# A nanobody against arsenate reductase, edit by edit

Our target is arsenate reductase from Donghicola, a member of an enzyme family that reduces arsenate to arsenite. The site we are looking at combines exposed strand residues, the loops around them and a helical patch near the C-terminus.

Here is the target: MNILVLCAGNDARSILLESILNDLSPQRMTAYSAGPAPAESVPPAVLSLLEAQDQATADLEPKSWDAFTGVDAVPVDMVISLCDLSAYKAPKWPAGTPRGVWLTPDPVTEEAPLDQVYEILLRRAKAFLKHSFEIMDEGEANAALKRIGKL

And here is our starting binder, a nanobody: QVQLQESGGGLVQAGSSLRLACAATGSTSSINTMGWYRQAPGKQRGMVAIIYTDGLPFYADSVKGRFTISRDNAKNTVYLQMNSLKPEDTATYYCHARGRPIRGDLRGAGEYWGQGTQVTVSS

Predicted structure:
């Protein structure tokens, strides 16, 4: 199942959740992250936190969400946004693509502690994996994503 | 790339069983998900069953308890055991495989379809 995780800079929150999902269920989940305004690099503090959790970091980089819109791009089964992206013109995802908004404290601009942001995203990722999204329709999936986003 | 070959379709009476097989050839080490989809005339193609490399299966509600998906990773083959067949199961059945991209590489791992095998269930 291919999951695209969005955040404006794609440097902290979305990087953390990409790594968490790929670590918790590598056979079932393939998570990617992107944003409309990618930063130059992932902050060293973000990478150090993931390394301390024994999570892989070598392939984590900020990237534009336009990388997921080409005919040869990875098929996106689900989109999860970790911040308000309403100021940006999002790509047109395929009709029926489930969408979740998991508002998460910003460790960069709001200086939210990275360890607390990680624990929020870990809790949500664990709840996500308890659902059988593979058999849900769009409506069921959207409702489940909304409930998980409150954790 | 990956090529999928389906077998085991046919015409059967209601209540009968069939076993579909799909063999994958080519760059099969990248395949993560294999499964079966079906399409009846005038309907959209729908998921029947999928299975991950670790053997974790998922079934559509309409086939749960009647159909069993299994996977032989050594042969790169997926099977669909279809028991208690109903006329509503009449469709073209397509094998499907999806690969996992190489880590750090955004190129799609690929999505592959077989040509389909007909299953017809008469009452």
């Amino acid at each position: 199942m291919n999951i695209l995780v969005l955040c404006a800079g794609n440097d902290a929150r979305s990087i953390l959740l990409e790594s968490i999902l790929n670590d918790l269920s590598p056979q079932r989940m393939t998570a990617y992250s992107a944003g409309p305004a990618p930063a130059e690099s992932v902050p060293p503090a973000v990478l150090s936190l993931l390394e301390a959790q024994d999570q892989a970091t070598a392939d984590l980089e900020p990237k534009s969400w336009d990388a997921f819109t080409g005919v040869d791009a990875v098929p996106v089964d689900m989109v999860i946004s970790l911040c308000d992206l309403s100021a940006y013109k999002a790509p047109k995802w395929p009709a029926g693509t489930p969408r979740g908004v998991w508002l998460t404290p910003d460790p960069v601009t709001e200086e939210a502690p990275l360890d607390q942001v990680y624990e929020i995203l870990l809790r949500r990722a664990k709840a996500f994996l308890k659902h059988s999204f593979e058999i849900m329709d769009e409506g069921e999936a959207n409702a489940a994503l909304k409930r998980i986003g409150k954790l | 790339q990956v090529q999928l070959q389906e077998s085991g379709g046919g015409l059967v009476q209601a209540g009968s069983s069939l076993r579909l097989a799909c063999a994958a050839t080519g760059s099969t080490s990248s395949i993560n998900t294999m499964g079966w989809y079906r399409q009846a005339p005038g309907k959209q193609r729908g998921m029947v069953a999928i299975i991950y490399t670790d053997g974790l299966p998922f079934y559509a509600d309409s086939v749960k308890g009647r159909f069993t998906i299994s996977r032989d990773n050594a042969k790169n083959t997926v099977y669909l055991q279809m028991n208690s067949l109903k006329p509503e199961d009449t469709a073209t059945y397509y094998c499907h495989a999806r690969g996992r991209p190489i880590r750090g590489d955004l190129r799609g791992a690929g999505e592959y379809w077989g040509q389909g095998t007909q299953v017809t269930v008469s009452s």

We number residues sequentially along each chain, without an antibody numbering scheme. Every structure and binding effect you will meet is computed, not measured. Each mutant is built on the best design so far, which we call the reference, and compared with it.

## CDR2 and the surface around Glu134

We begin with F58N. The binder's Phe58 rests against the target's Ser132, Glu134 and Ile135. Looking at F58N, the predicted binding verdict is strongly unfavorable. The model finds no convincing placement for this mutant. A small polar amide is probably a poor substitute for a broad ring covering a partly hydrophobic patch.

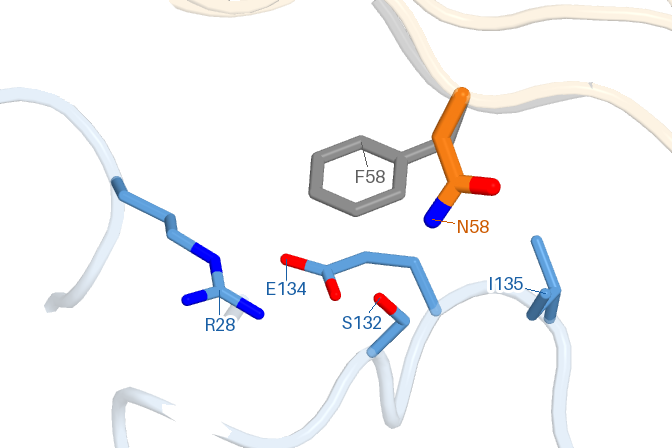
F58N is overlaid on the reference pose near Ser132, Glu134 and Ile135, with the old side chain gray, the new one orange and target residues blue. Here and below, any dashes link polar atoms that lie close in one sampled model; the text counts only contacts that most of the models share.

Next comes D54H, where the binder's Asp54 lies against the target's Gln27. Put simply, D54H is predicted to make this binder stick much less tightly. No reliable pose emerges. The larger ring or the lost charge could matter, but that single contact does not explain so large an effect.

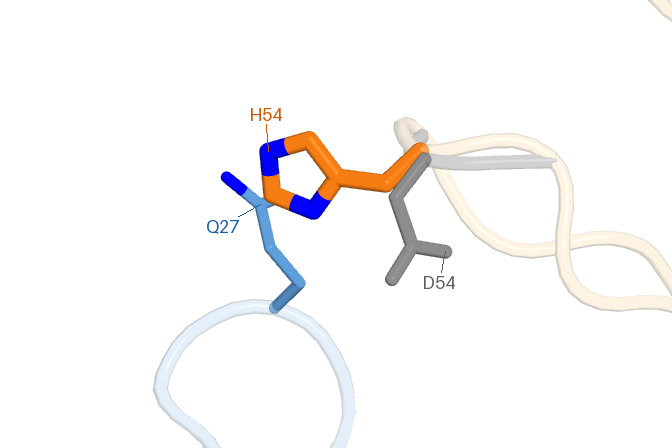
D54H is overlaid on the reference pose beside the target's Gln27.

Now take Y52P/D54E. The binder's Tyr52 packs against the target's Arg28 and Glu134 and hydrogen-bonds to the latter, while Asp54, as we saw, meets Gln27. When we evaluate this mutant, the computed verdict is detrimental. The nanobody docks differently, with its Pro52 against the target's Ala52 and its Glu54 making no lasting contact. Losing the tyrosine may unseat CDR2, though we cannot separate the two edits.

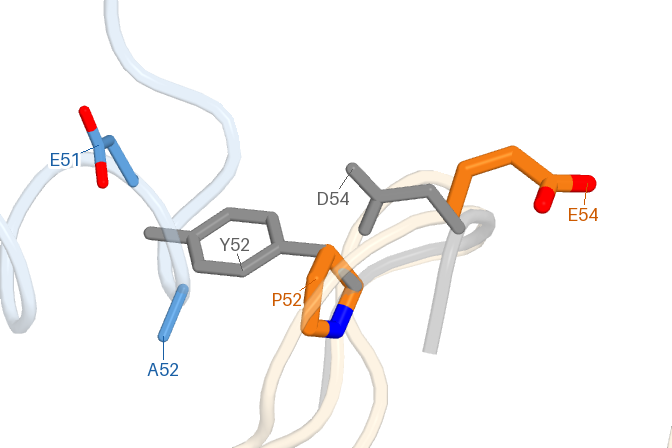
Y52P/D54E is shown with the target's Glu51 and Ala52.

With F58V/Y59R we return to the binder's Phe58, on the Ser132, Glu134 and Ile135 patch, and also replace Tyr59, which only grazes Ile135. Were the binder to take on both edits, the expected result would be a large loss of binding. We get no trustworthy pose. Valine, like asparagine, may be too small to cover the patch, although the new arginine could share the blame.

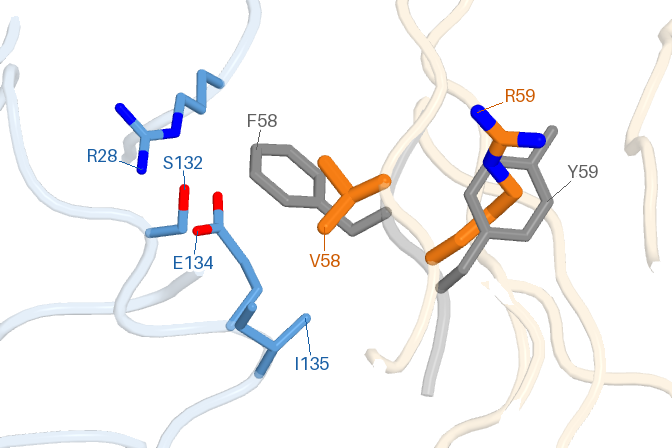
F58V/Y59R is shown with the target's Arg28, Ser132, Glu134 and Ile135.

Y52D changes only the binder's Tyr52, the ring that contacts the target's Arg28 and Glu134. Here the predicted verdict is strongly unfavorable, and the model cannot settle on a complex. Aspartate offers neither the ring's surface nor its hydrogen-bond donor, and it may repel Glu134. Our starting design remains the reference.

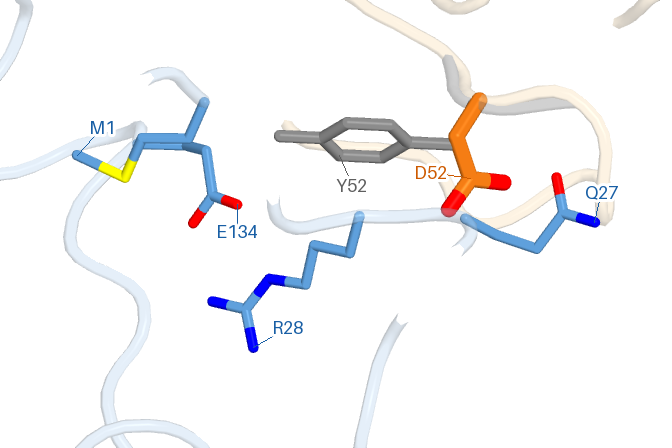
Y52D is overlaid on the reference pose near the target's Gln27, Arg28 and Glu134.

## CDR3 along the strand and the neighboring loops

Let's move to P101G. The binder's Pro101 sits against the target's strand residues Thr30 and Tyr32. Put simply, this edit is predicted to make the binder stick more tightly. Gly101 now uses its backbone to hydrogen-bond with Thr30, and the backbone of the binder's Ile102 gains a bond to Tyr32. Proline has no backbone NH and restricts the chain, so glycine probably lets the loop line up with the strand. This mutant becomes the reference.

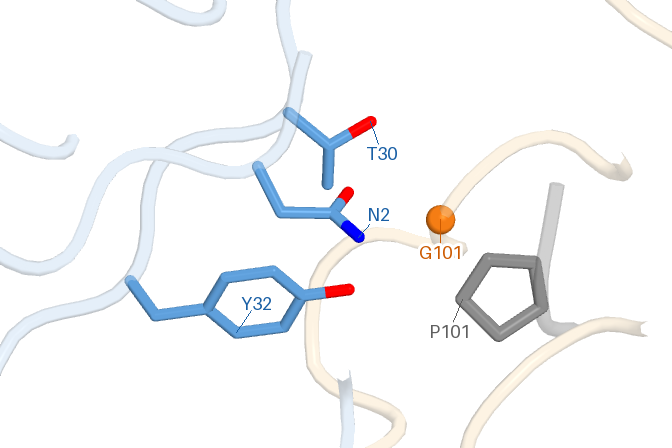
P101G is shown with the target's Asn2, Thr30 and Tyr32.

Next is R100Q/G108N. In the current reference, the binder's Arg100 touches and hydrogen-bonds to the target's Gln27, while Gly108 pairs backbone to backbone with the target's Asp72. Assessed together, the edits come out as beneficial in the prediction.

Gln100 hydrogen-bonds to the target's Thr30 and to the backbone of Pro26. Asn108 keeps the Asp72 pairing and adds contact with Pro75. Two further hydrogen bonds appear, from the binder's Tyr52 to the backbone of Arg28 and from its Asp105 backbone to Tyr32. Neutral amides can both donate and accept hydrogen bonds, which may suit this surface, but neither edit can take the credit alone. We carry both forward.

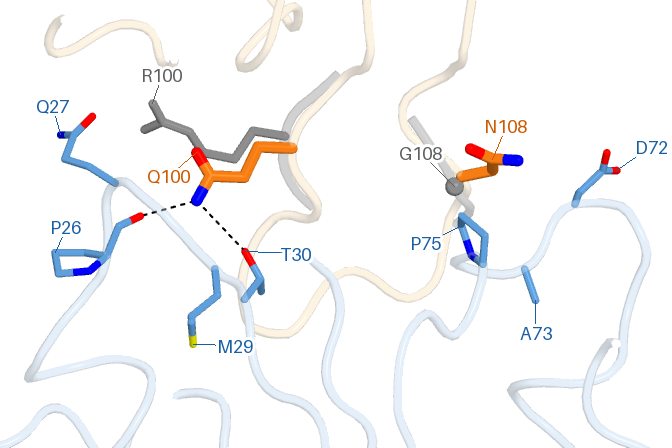
R100Q/G108N is shown with the target's Pro26, Gln27, Thr30, Asp72 and Pro75.

Now consider L106P. The binder's Leu106 nestles among the target's Tyr32, Lys63 and Phe68, and its backbone pairs with that of Val74. Were the binder to take on L106P, we would expect a loss of binding. Pro106 keeps the Val74 bond and Phe68 and picks up Ala67, but leaves Tyr32 and Lys63. The target's Pro75 also trades the binder's Asn108 for Arg98. Proline's short, rigid ring probably fills this hollow less well, so leucine stays.

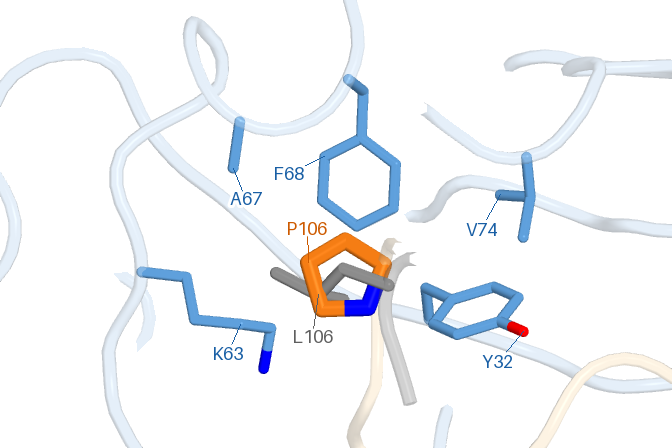
L106P is shown with the target's Tyr32, Lys63, Ala67, Phe68 and Val74.

In I102Y/N108D, we replace the binder's Ile102, whose backbone bonds to the target's Tyr32, and Asn108, which engages Asp72 and Pro75. Looking at this pair, the predicted verdict is neutral. Tyr102 loses the bond and only brushes the target's Thr30, Tyr32 and Asp59, while Asp108 keeps the contacts asparagine had. A backbone pairing can plausibly tolerate the new charge, though opposing effects might also cancel. We keep neither edit.

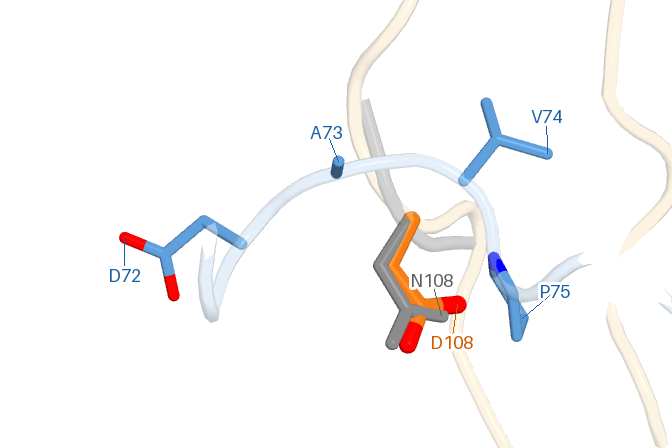
The N108D edit is shown with the target's Asp72, Ala73, Val74 and Pro75.

## CDR1 and the Gln27 loop

T33P changes the binder's Thr33, which has no consistent contact with the target. Put simply, it is predicted to make the binder stick more tightly. Pro33 makes no consistent contact either, but CDR2 changes its grip. The binder's Thr53 and the backbone of Asp54 now hydrogen-bond to the target's Gln27, and Asp54 packs against it, while Tyr52 gives up its bond to the Arg28 backbone. We can infer an indirect effect, perhaps a stiffer CDR1 positioning the adjacent loop. This is our new reference.

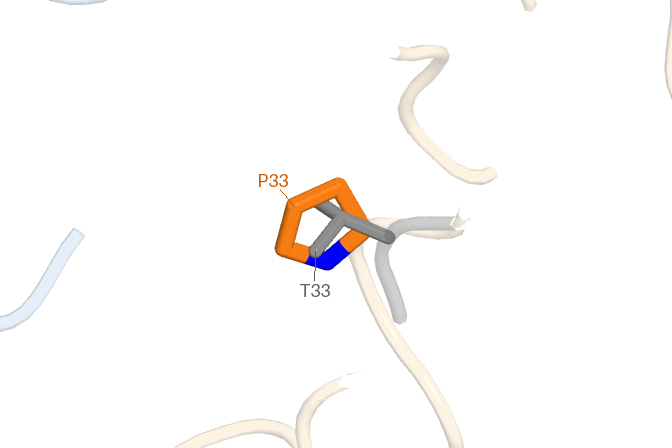
T33P is shown with no target residue close enough to draw.

## Side chains across CDR2 and CDR3

We turn to R103M. The binder's Arg103 lies against the target's Asn22 and Asp59. On evaluating this mutant, we get a strongly detrimental prediction. The pose shifts, and Met103 lands among the target's Tyr32, Phe68, Ala73 and Val74. New contacts form, including the binder's Gly104 and Leu106 with Asp72, but its Asp54, Gln100 and Gly101 lose their hydrogen bonds to Gln27, Pro26 and Thr30. Methionine may abandon the polar patch for a greasier one and drag the loop out of register.

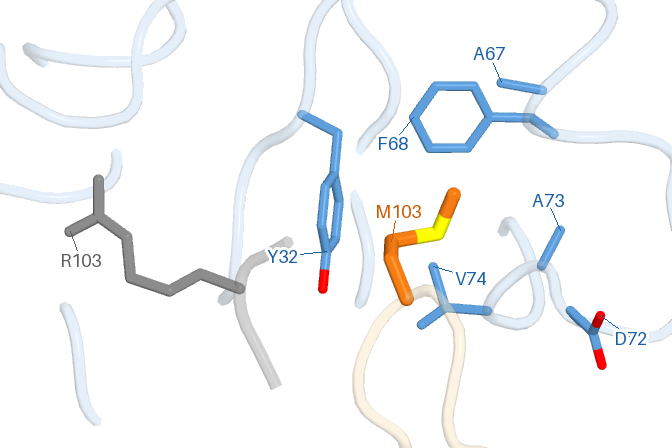
R103M is shown with the target's Tyr32, Phe68, Asp72, Ala73 and Val74.

Y59I replaces the binder's Tyr59, which just skims the target's Ile135. Were the binder to take it on, we would expect essentially no change in binding. Ile59 is equally peripheral, and the binder's Phe58 adds a contact with Arg28 to no evident benefit. This position seems to contribute little, and the reference stands.

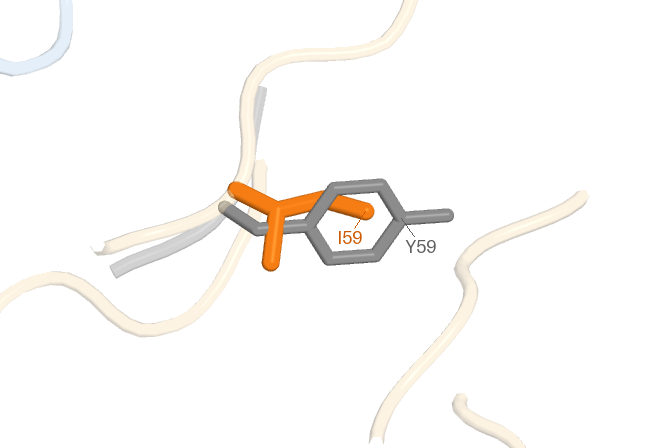
Y59I is shown with no target residue near enough to appear.

With Y52K we revisit the binder's Tyr52, still against the target's Arg28 and hydrogen-bonded to Glu134. Looking at Y52K, the predicted verdict is strongly unfavorable. No dependable pose is found. You might imagine lysine pairing with Glu134, but Arg28 is nearby too. Since both charges fare badly here, the likelier requirement is the ring with its hydroxyl.

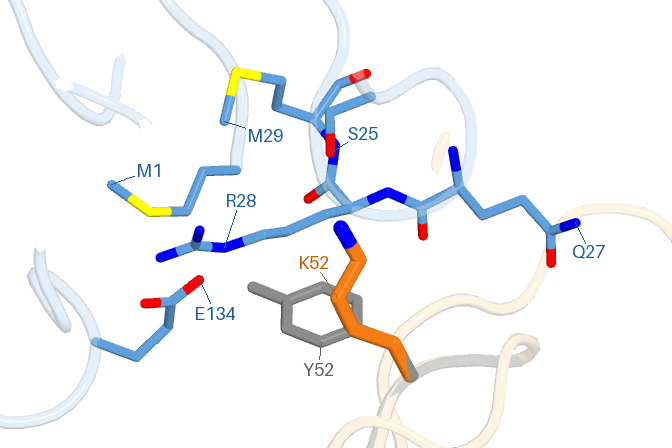
Y52K is overlaid on the reference pose near the target's Gln27, Arg28 and Glu134.

L106M alters the binder's Leu106, in its hollow between the target's Tyr32, Lys63 and Phe68. Put simply, the binder is predicted to stick about as before. Met106 drops Tyr32 but keeps Lys63, Phe68 and the backbone bond to Val74. A flexible hydrophobic chain apparently has the reach that proline lacks. With nothing gained, we retain leucine.

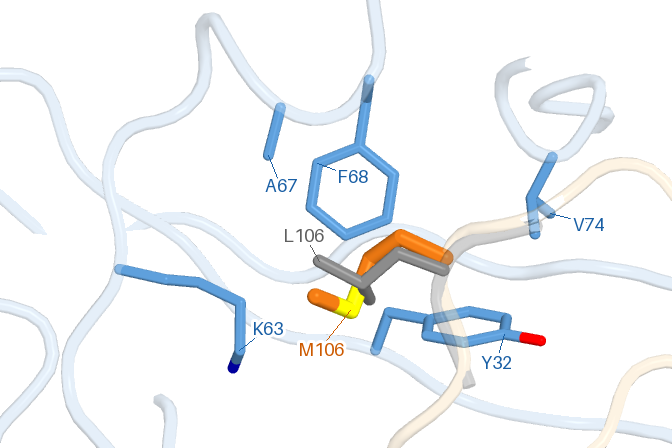
L106M is shown with the target's Tyr32, Lys63, Ala67, Phe68 and Val74.

Now take L56Q/I102F. The binder's Leu56 lightly touches the target's Arg28, and the Ile102 backbone bonds to Tyr32. For this mutant, the computed verdict is strongly detrimental. Gln56 remains marginal, Phe102 has no stable contact, and the binder's Gln100 loses its bond to Pro26, although Phe58 gains Arg28. CDR3 may be disturbed, but the mutant with Tyr102 also lost the Tyr32 bond without a predicted penalty. The contacts do not fully explain this drop, and we cannot assign it to either edit.

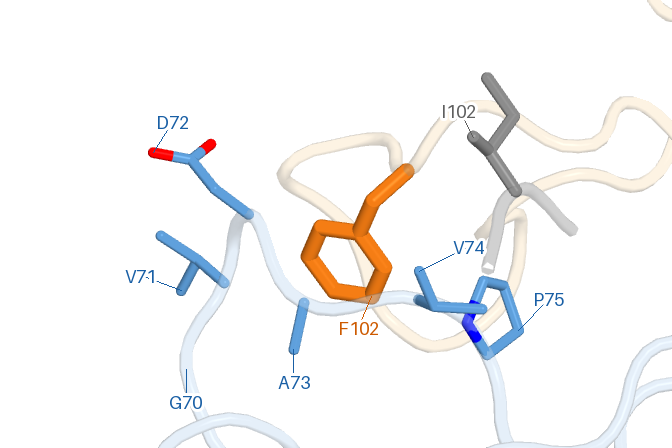
The I102F edit is shown with the target's loop from Gly70 to Pro75.

## What this target wants

Our best design carries T33P/R100Q/P101G/G108N. It is predicted to bind far better than the starting nanobody, with a confidently modelled interface.

Here is its sequence: QVQLQESGGGLVQAGSSLRLACAATGSTSSINPMGWYRQAPGKQRGMVAIIYTDGLPFYADSVKGRFTISRDNAKNTVYLQMNSLKPEDTATYYCHARGQGIRGDLRNAGEYWGQGTQVTVSS

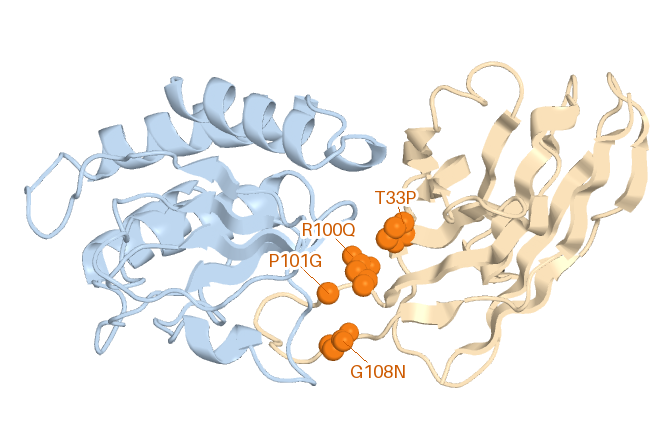
The whole final complex has the target in pale blue, the binder in pale orange and the side chains that differ from the start as orange spheres.

In CDR2, the predictions favor aromatic rings: Tyr52 against the target's Arg28 and Glu134, and Phe58 over Ser132 and Glu134. They also favor small polar residues, Thr53 and Asp54, beside the target's Gln27, apparently helped by Pro33 in CDR1.

In CDR3, they favor a backbone free to hydrogen-bond with the target's Thr30, Tyr32, Asp72 and Val74, with glycine at 101 and the amide pair Gln100 and Asn108. The binder's Arg98 keeps its salt bridge to Asp77, though we never test it. Position 103 is best left as arginine near the target's Asn22 and Asp59, and position 106 suits leucine or methionine against Lys63 and Phe68.

The predictions argue against charges at binder position 52, small side chains at 58, histidine at 54, methionine at 103 and proline at 101 or 106. They also disfavor new hydrophobic contacts that come at the price of the hydrogen bonds along the target's Pro26, Gln27 and Thr30.